# Minibinder mutations at a helix and strand surface of ribosomal protein uS7

The target is bacterial uS7, a protein of the small ribosomal subunit. The binding site combines one face of a helix near its C-terminus, the tail that follows, and a neighbouring pair of strands.

Target sequence: MINELAQDQNTEQRNRELNRREQKFLFRTTNKNMPRHSYKKRVFKKDKLFDSLEVAKLINYIMINGKKSVAEGLVYKVMDELKKQFDEPLKLLHLAIENVAPIHEVKARRLGGASYLVPTEVRRERKLKLALNWIIDAAKARTNKEFHTFDQKLLAEIVEASKNQGAAIAKKLQTEKLADANKAFSHLKW

Starting binder, 65 residues: EEFSEEELLQEAMDMAAYFLENGYVRGLQAYTRLLEAYIDGDKDAFRRTYREVRRAYLEARRENQ

Co-folded model of the target and the binder:
């Protein structure tokens, strides 16, 4: 049933554009050299601590009410503390993100009047988003027994995640377990 | 009247979709255990976990009210 929906819309469109027409589609060939490349494409705002998409995304996800400088301060403090304990703080952060990022998750789909959870692979940009948000959520959930500030909680969570431990890792495992169970169920069919 | 495991699973799938859409983690965890009980063929565990899923669903619906 589902596979019978789409059908013939692609063929005619392709052929209309390919009709030899005027061949002027040869438009002028020459290259315009786009010489006026954007002179200010390289406007930069370099930070002393990093030049990393992962750090930039962490700052964005922590930021509240557009207060980027507050979020930057928190993240820079965490990175400085990581540098004191580890030789390569960016590699440690990357490892934590890789460990937390799920390979599969589920999506809800409706078929025949019923809903199903369908396993799906997680794309790269979404892996980063999920991993960072789960680390942030896990840090927020830490008790104040050992740590009073969010930056200390976040530091602890990142270190544990790099060792495959902590609540963010637990969330990743839950997410993948749900996907695996739904895959096995789909295989049984009844 | 008594429903079959397959009928209960169909109901639970609708509840699981609700849990997913509303971010209700406890419900998704219960649903995962239900699937595992079904796959393992453990009928007592299946019925126990189904009641857990339904309880989570009723709680989630109350919190959205």
């Amino acid at each position: 049933m589902i596979n019978e929906l789409a059908q013939d819309q692609n063929t005619e469109q392709r052929n209309r554009e390919l009709n030899r027409r005027e061949q002027k589609f040869l438009f002028r060939t020459t290259n315009k050299n786009m010489p006026r490349h954007s002179y200010k494409k390289r406007v930069f705002k370099k930070d002393k601590l990093f030049d990393s998409l992962e750090v930039a995304k962490l700052i964005n996800y922590i930021m509240i009410n557009g207060k980027k400088s507050v979020a930057e301060g928190l993240v820079y403090k965490v990175m400085d503390e990581l540098k004191k304990q580890f030789d390569e703080p960016l590699k440690l952060l990357h490892l934590a993100i890789e460990n937390v990022a799920p390979i599969h998750e589920v999506k809800a789909r409706r078929l025949g009047g019923a809903s199903y959870l369908v396993p799906t692979e997680v794309r790269r940009e979404r892996k980063l988003k999920l991993a960072l948000n789960w680390i942030i959520d896990a840090a927020k959930a830490r008790t104040n027994k050992e740590f009073h500030t969010f930056d200390q909680k976040l530091l602890a969570e990142i270190v544990e995640a790099s060792k495959n431990q902590g609540a963010a890792i637990a969330k990743k495992l839950q997410t993948e377990k749900l996907a695996d169970a739904n895959k096995a169920f789909s295989h049984l069919k009844w | 009247e008594e429903f079959s495991e397959e009928e209960l699973l169909q109901e639970a799938m609708d509840m699981a979709a609700y849990f997913l859409e509303n971010g209700y983690v406890r419900g998704l965890q219960a649903y995962t255990r239900l699937l595992e009980a079904y796959i393992d063929g453990d009928k007592d565990a299946f019925r126990r976990t189904y009641r857990e899923v339904r309880r989570a669903y009723l709680e989630a619906r109350r919190e959205n009210q």

All structures and outcomes described here are computed predictions, and real binding may differ.

Binder helix 1 lies against the target strands (Val106 to Ala108 and Ala114 to Leu117) and reaches target Phe185. Binder helix 2 follows the target helix from Lys171 to Phe185 and meets the tail, Leu188 to Trp190. Each design is made from the parent, meaning the best design so far, and compared with it. Mutations always refer to the binder.

## The strands and target Leu178

Y31K replaces a helix 2 tyrosine that rests against target Leu117 and Leu178. The variant is predicted to be a much weaker binder than the parent, and the model cannot place it with confidence. The ring spans leucines from both strand and helix, so a flexible, charged lysine probably covers this nonpolar patch poorly.

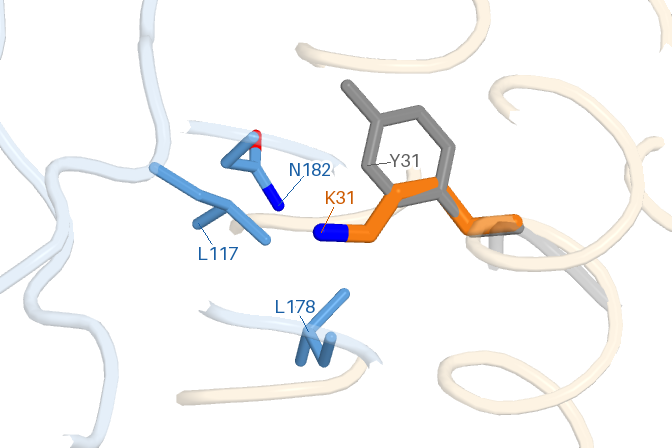
Y31K beside target Leu117, Leu178 and Asn182, with the old side chain in gray, the new one in orange and target residues in blue. Each close-up shows one of several predicted models, with close polar atoms joined by dashes; the discussion ignores those that don't recur across predictions.

L28F alters a leucine that also touches target Leu178. The mutation is classed as strongly affinity-reducing in the prediction, and no reliable binding geometry emerges. Because phenylalanine is also hydrophobic, the likely problem is shape: a rigid ring may not fit where a branched leucine does.

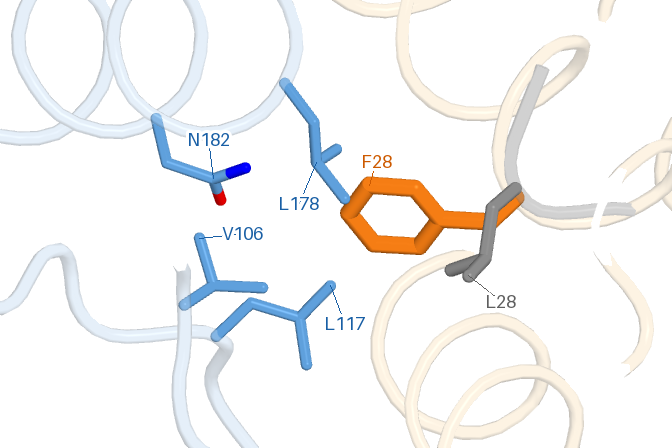
L28F with target Val106, Leu117, Leu178 and Asn182.

L20V shortens a helix 1 leucine lying across target Val106, Lys107 and Ala108. This design is expected to underperform the parent, and its placement is uncertain. Valine probably falls short of the strand, and its β-branched side chain is less suited to a helix.

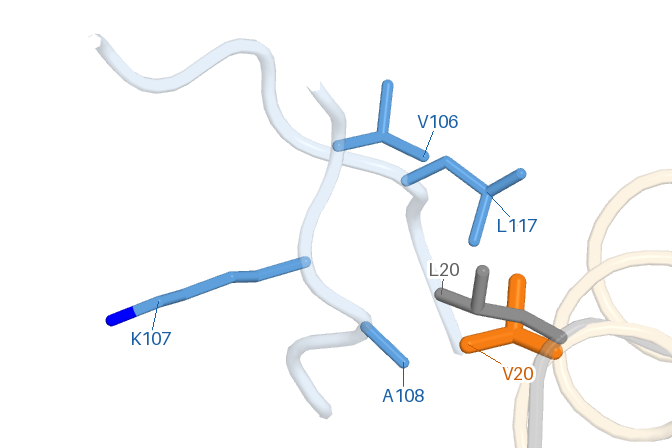
L20V with target Val106, Lys107, Ala108 and Leu117.

## The face of the target helix

T32Y enlarges a threonine nestled against target Lys177 and Leu178. In the model, it appears to impair binding and leaves no dependable pose. The two helices may run too close here to admit an aromatic ring.

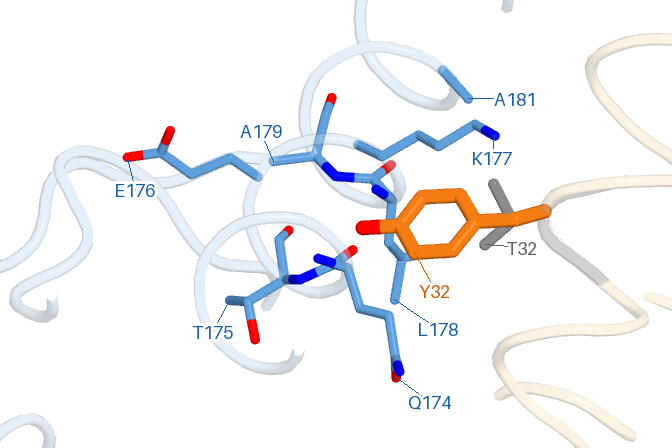
T32Y with the target helix, including Gln174, Lys177, Leu178 and Ala181.

E36D shortens the glutamate that forms a salt bridge with target Lys177. The variant is predicted to be the weaker binder, with an unresolved docking geometry. Aspartate keeps the charge but offers less reach, less nonpolar surface and a lower helix propensity, any of which could matter.

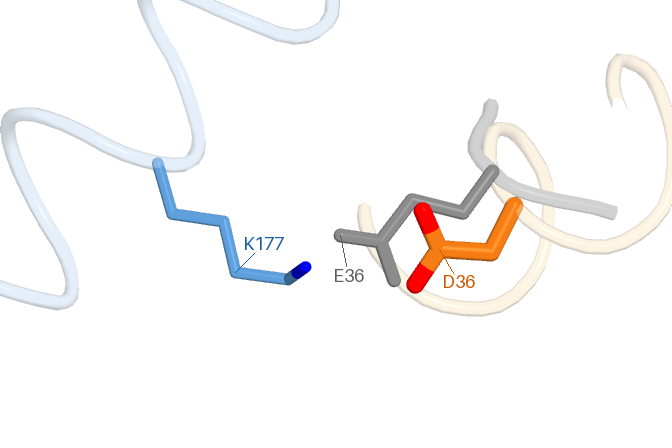
E36D with target Lys177.

The next design combines L35V and I39M. In the parent, Leu35 contacts target Ala181, Asn182 and Phe185, and Ile39 contacts target Ala184. The pair is computed to be affinity-reducing, and the complex is poorly defined. Valine may leave a gap and methionine may pack more loosely, but their effects cannot be separated.

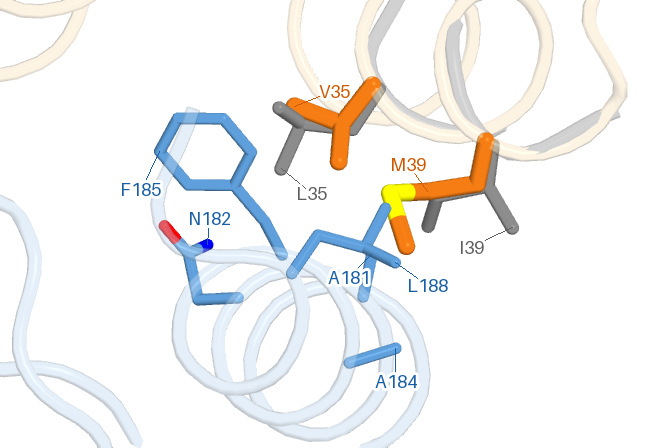
L35V and I39M with target Ala181, Asn182, Ala184, Phe185 and Leu188.

A17S, Y31S and Y38R are introduced together. Binder Ala17 only grazes target Ala108, Ser115 and Leu117, whereas Tyr31 covers target Leu117 and Leu178, and Tyr38 lies against target Phe185 and Leu188. The design is predicted to perform far below the parent and has no trustworthy pose. Replacing two rings with polar side chains plausibly strips cover from two hydrophobic patches, although no single mutation can be blamed.

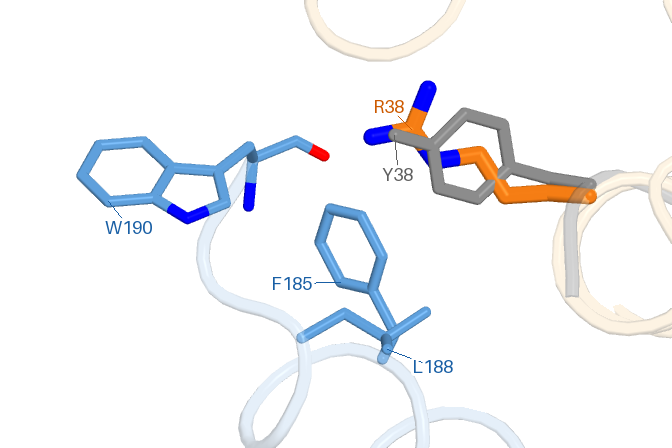
Y38R with target Phe185, Leu188 and Trp190.

## The two ends of the interface

V25W replaces a helix 2 valine that makes only glancing contact with target Lys171 and Gln174. It appears to improve predicted binding, and this design becomes the parent. The tryptophan lies against target Lys171, Gln174, Thr175 and Leu178, and hydrogen-bonds to Gln174. The indole probably fills space that valine leaves open, extending the nonpolar contact while offering a polar group to a partly polar rim.

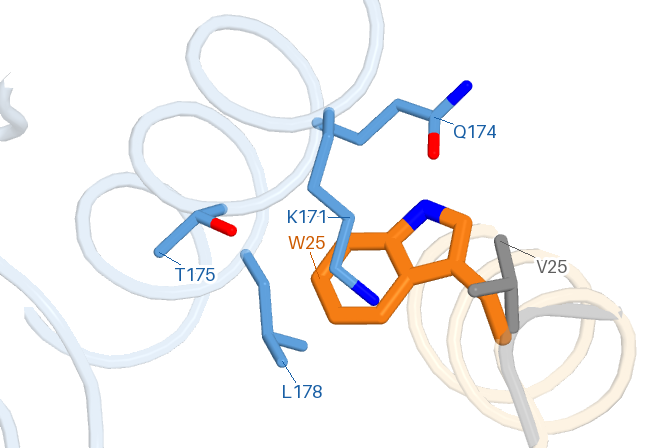
V25W with target Lys171, Gln174, Thr175 and Leu178.

L9Y, L20A and L35I change three binder leucines at once. Leu9 touches target Phe185, Leu20 touches the strand from Val106 to Ala108, and Leu35 touches the helix around Ala181. The variant is expected to bind much more weakly and cannot be docked convincingly. Lost reach at position 20 would agree with L20V, but the bulkier Tyr9 and β-branched Ile35 may also contribute.

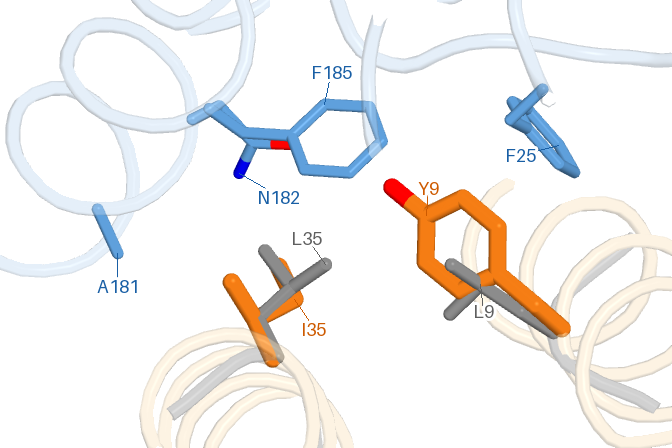
L35I and L9Y with target Phe25, Ala181, Asn182 and Phe185.

E6Q and I39W alter residues that, in this parent, contact target Trp190 and Phe185, respectively. The combination is classed as affinity-enhancing by prediction, and both mutations are carried forward. Binder Gln6 has no persistent target contact, and Trp39 rests on target Ala184. Elsewhere, binder Leu20 gains target Leu117, while binder Leu9 and Tyr38 lose target Phe185. These mixed changes do not explain the gain or assign it to either mutation.

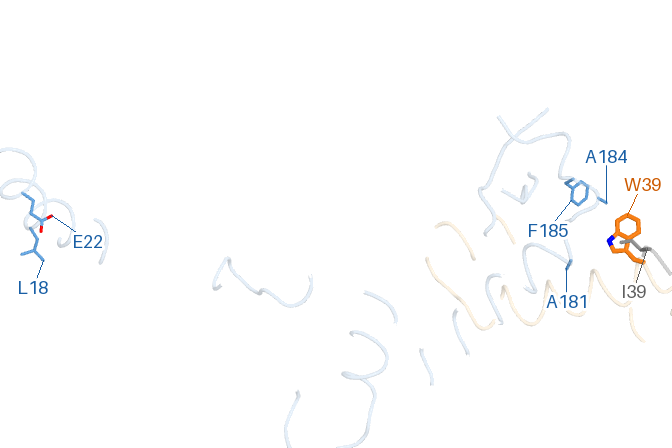
I39W with target Leu18, Glu22, Ala181, Ala184 and Phe185.

W25Q and L35T replace the tryptophan covering target Lys171, Gln174, Thr175 and Leu178, and the leucine now touching target Ala181 and Asn182. The design is modelled as underperforming the parent. Binder Gln25 hydrogen-bonds to target Lys171 and Gln174, and Thr35 just brushes Ala181. The binder shifts, with its Tyr31 gaining contact with target Leu178 and a hydrogen bond to Asn182. The new hydrogen bonds apparently do not repay the packing lost across the two positions.

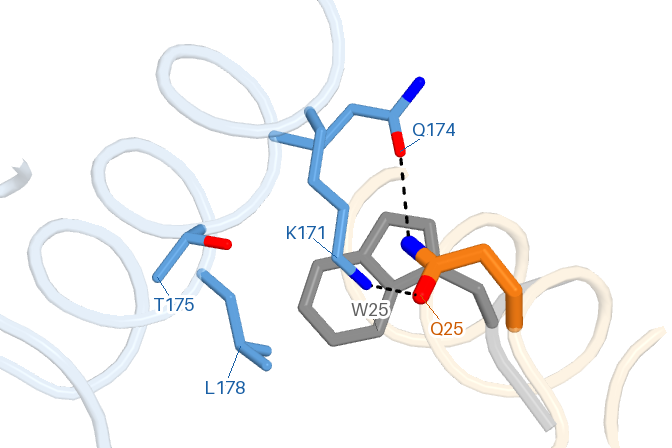
W25Q with target Lys171, Gln174, Thr175 and Leu178.

## The polar edge and adjoining contacts

E36R reverses the charge of the glutamate paired with target Lys177. The mutation appears to impair binding in the prediction. The arginine lies against Lys177, bringing two positive charges close together, and the binder moves on the target. Repulsion in place of attraction is the likely cause.

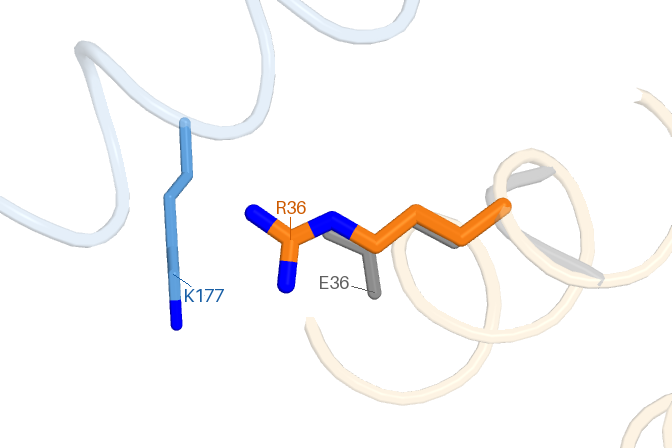
E36R with target Lys177.

Q29D replaces a glutamine that leans on target Gln174. This variant is predicted to be the stronger binder and becomes the parent. Aspartate keeps the contact and adds a hydrogen bond to Gln174, probably because its short side chain positions an acceptor well for the target amide.

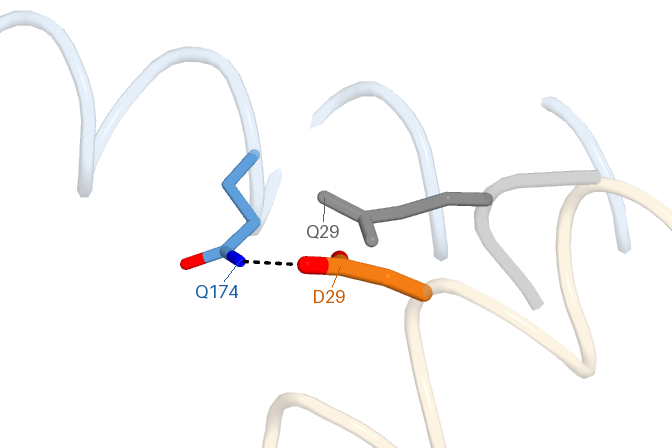
Q29D with target Gln174.

F19M, E36L and W39I are made together. Binder Phe19 has no lasting target contact, Glu36 pairs with target Lys177, and Trp39 touches target Ala184. The set is computed to be affinity-enhancing and is retained. Met19 likewise makes no lasting contact, Leu36 trades the salt bridge for contact with target Ala181, and the restored Ile39 meets target Ala184, Phe185 and Leu188. Binder Gln6 and Leu9 gain target Trp190, Leu9 regains Phe185, and Leu20 loses Leu117. Broader nonpolar packing may account for the gain. No mutation is isolated, but the salt bridge is evidently dispensable in this combination.

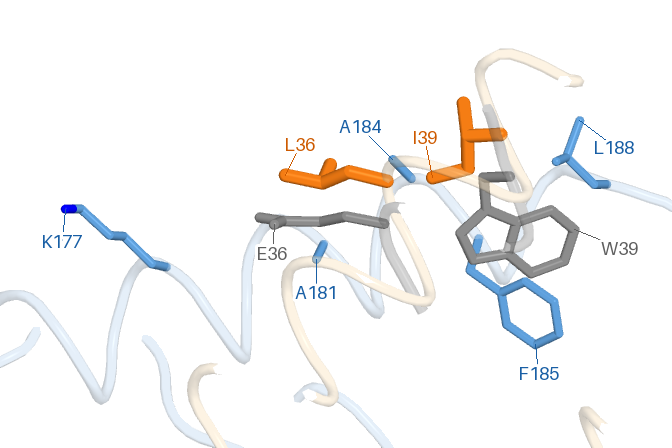
W39I and E36L with target Lys177, Ala181, Ala184, Phe185 and Leu188.

Q6F, D14P and L28K alter, respectively, a contact with target Trp190, a hydrogen bond to the backbone of target Ser115, and a contact with target Leu178. The design is expected to fall far short of the parent, and its position on the target is undetermined. Proline removes the hydrogen-bonding side chain and may distort helix 1, while lysine brings charge to a nonpolar patch. Their shares, and that of Phe6, remain unknown.

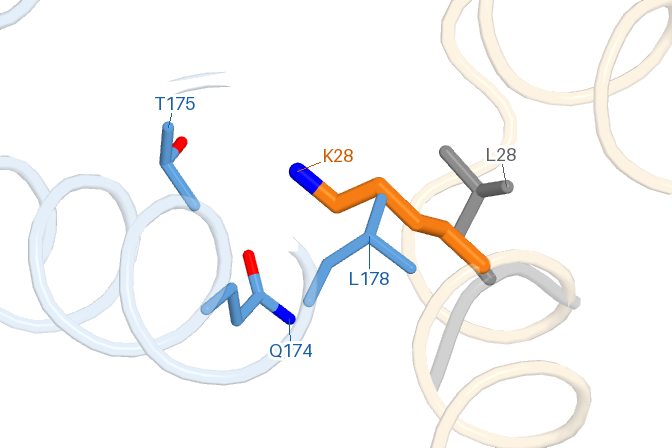
L28K with target Gln174, Thr175 and Leu178.

## The complete interface

The best design is the one produced by F19M, E36L and W39I. Relative to the start, it carries E6Q, F19M, V25W, Q29D and E36L. It is predicted to bind far better, with a confidently modelled interface.

Final binder: EEFSEQELLQEAMDMAAYMLENGYWRGLDAYTRLLLAYIDGDKDAFRRTYREVRRAYLEARRENQ

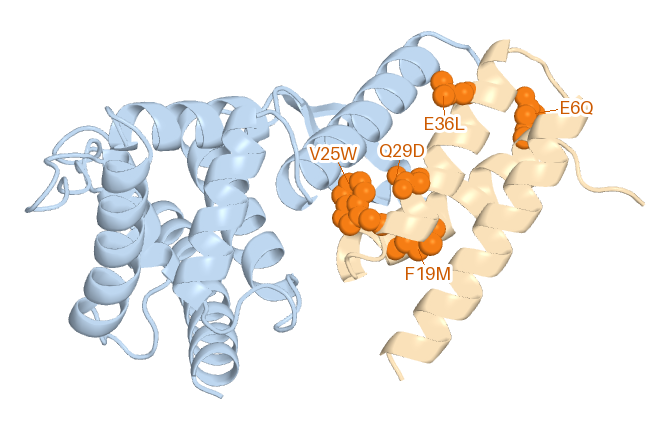
The final complex, with the target in pale blue, the binder in pale orange and side chains that differ from the start as orange spheres.

The predictions favor a closely fitted hydrophobic core. Binder Leu28 and Tyr31 cover target Leu178, with Tyr31 also reaching Leu117, and binder Leu20 spans the strand at Val106 to Ala108. A compact residue such as threonine suits position 32. Binder Leu9, Met13, Leu35, Tyr38 and Ile39 surround target Phe185, although none is tested alone.

At the rim, the predictions favor a large aromatic at position 25 and a short hydrogen-bond acceptor at 29, both engaging target Gln174. Position 36 accommodates glutamate facing target Lys177 or, alongside other mutations, leucine facing Ala181. In the final model, binder Gln10 and Asp14 hydrogen-bond to the backbone of target Ser115.

The predictions disfavor lysine at 31, aromatic rings at 28 or 32, a shorter side chain at 20, and aspartate or arginine at 36. Every design that replaces Leu35 also fares worse, though always with other mutations present. Added bulk is best supported where the original residue scarcely reaches the target, while snug contacts are generally better preserved.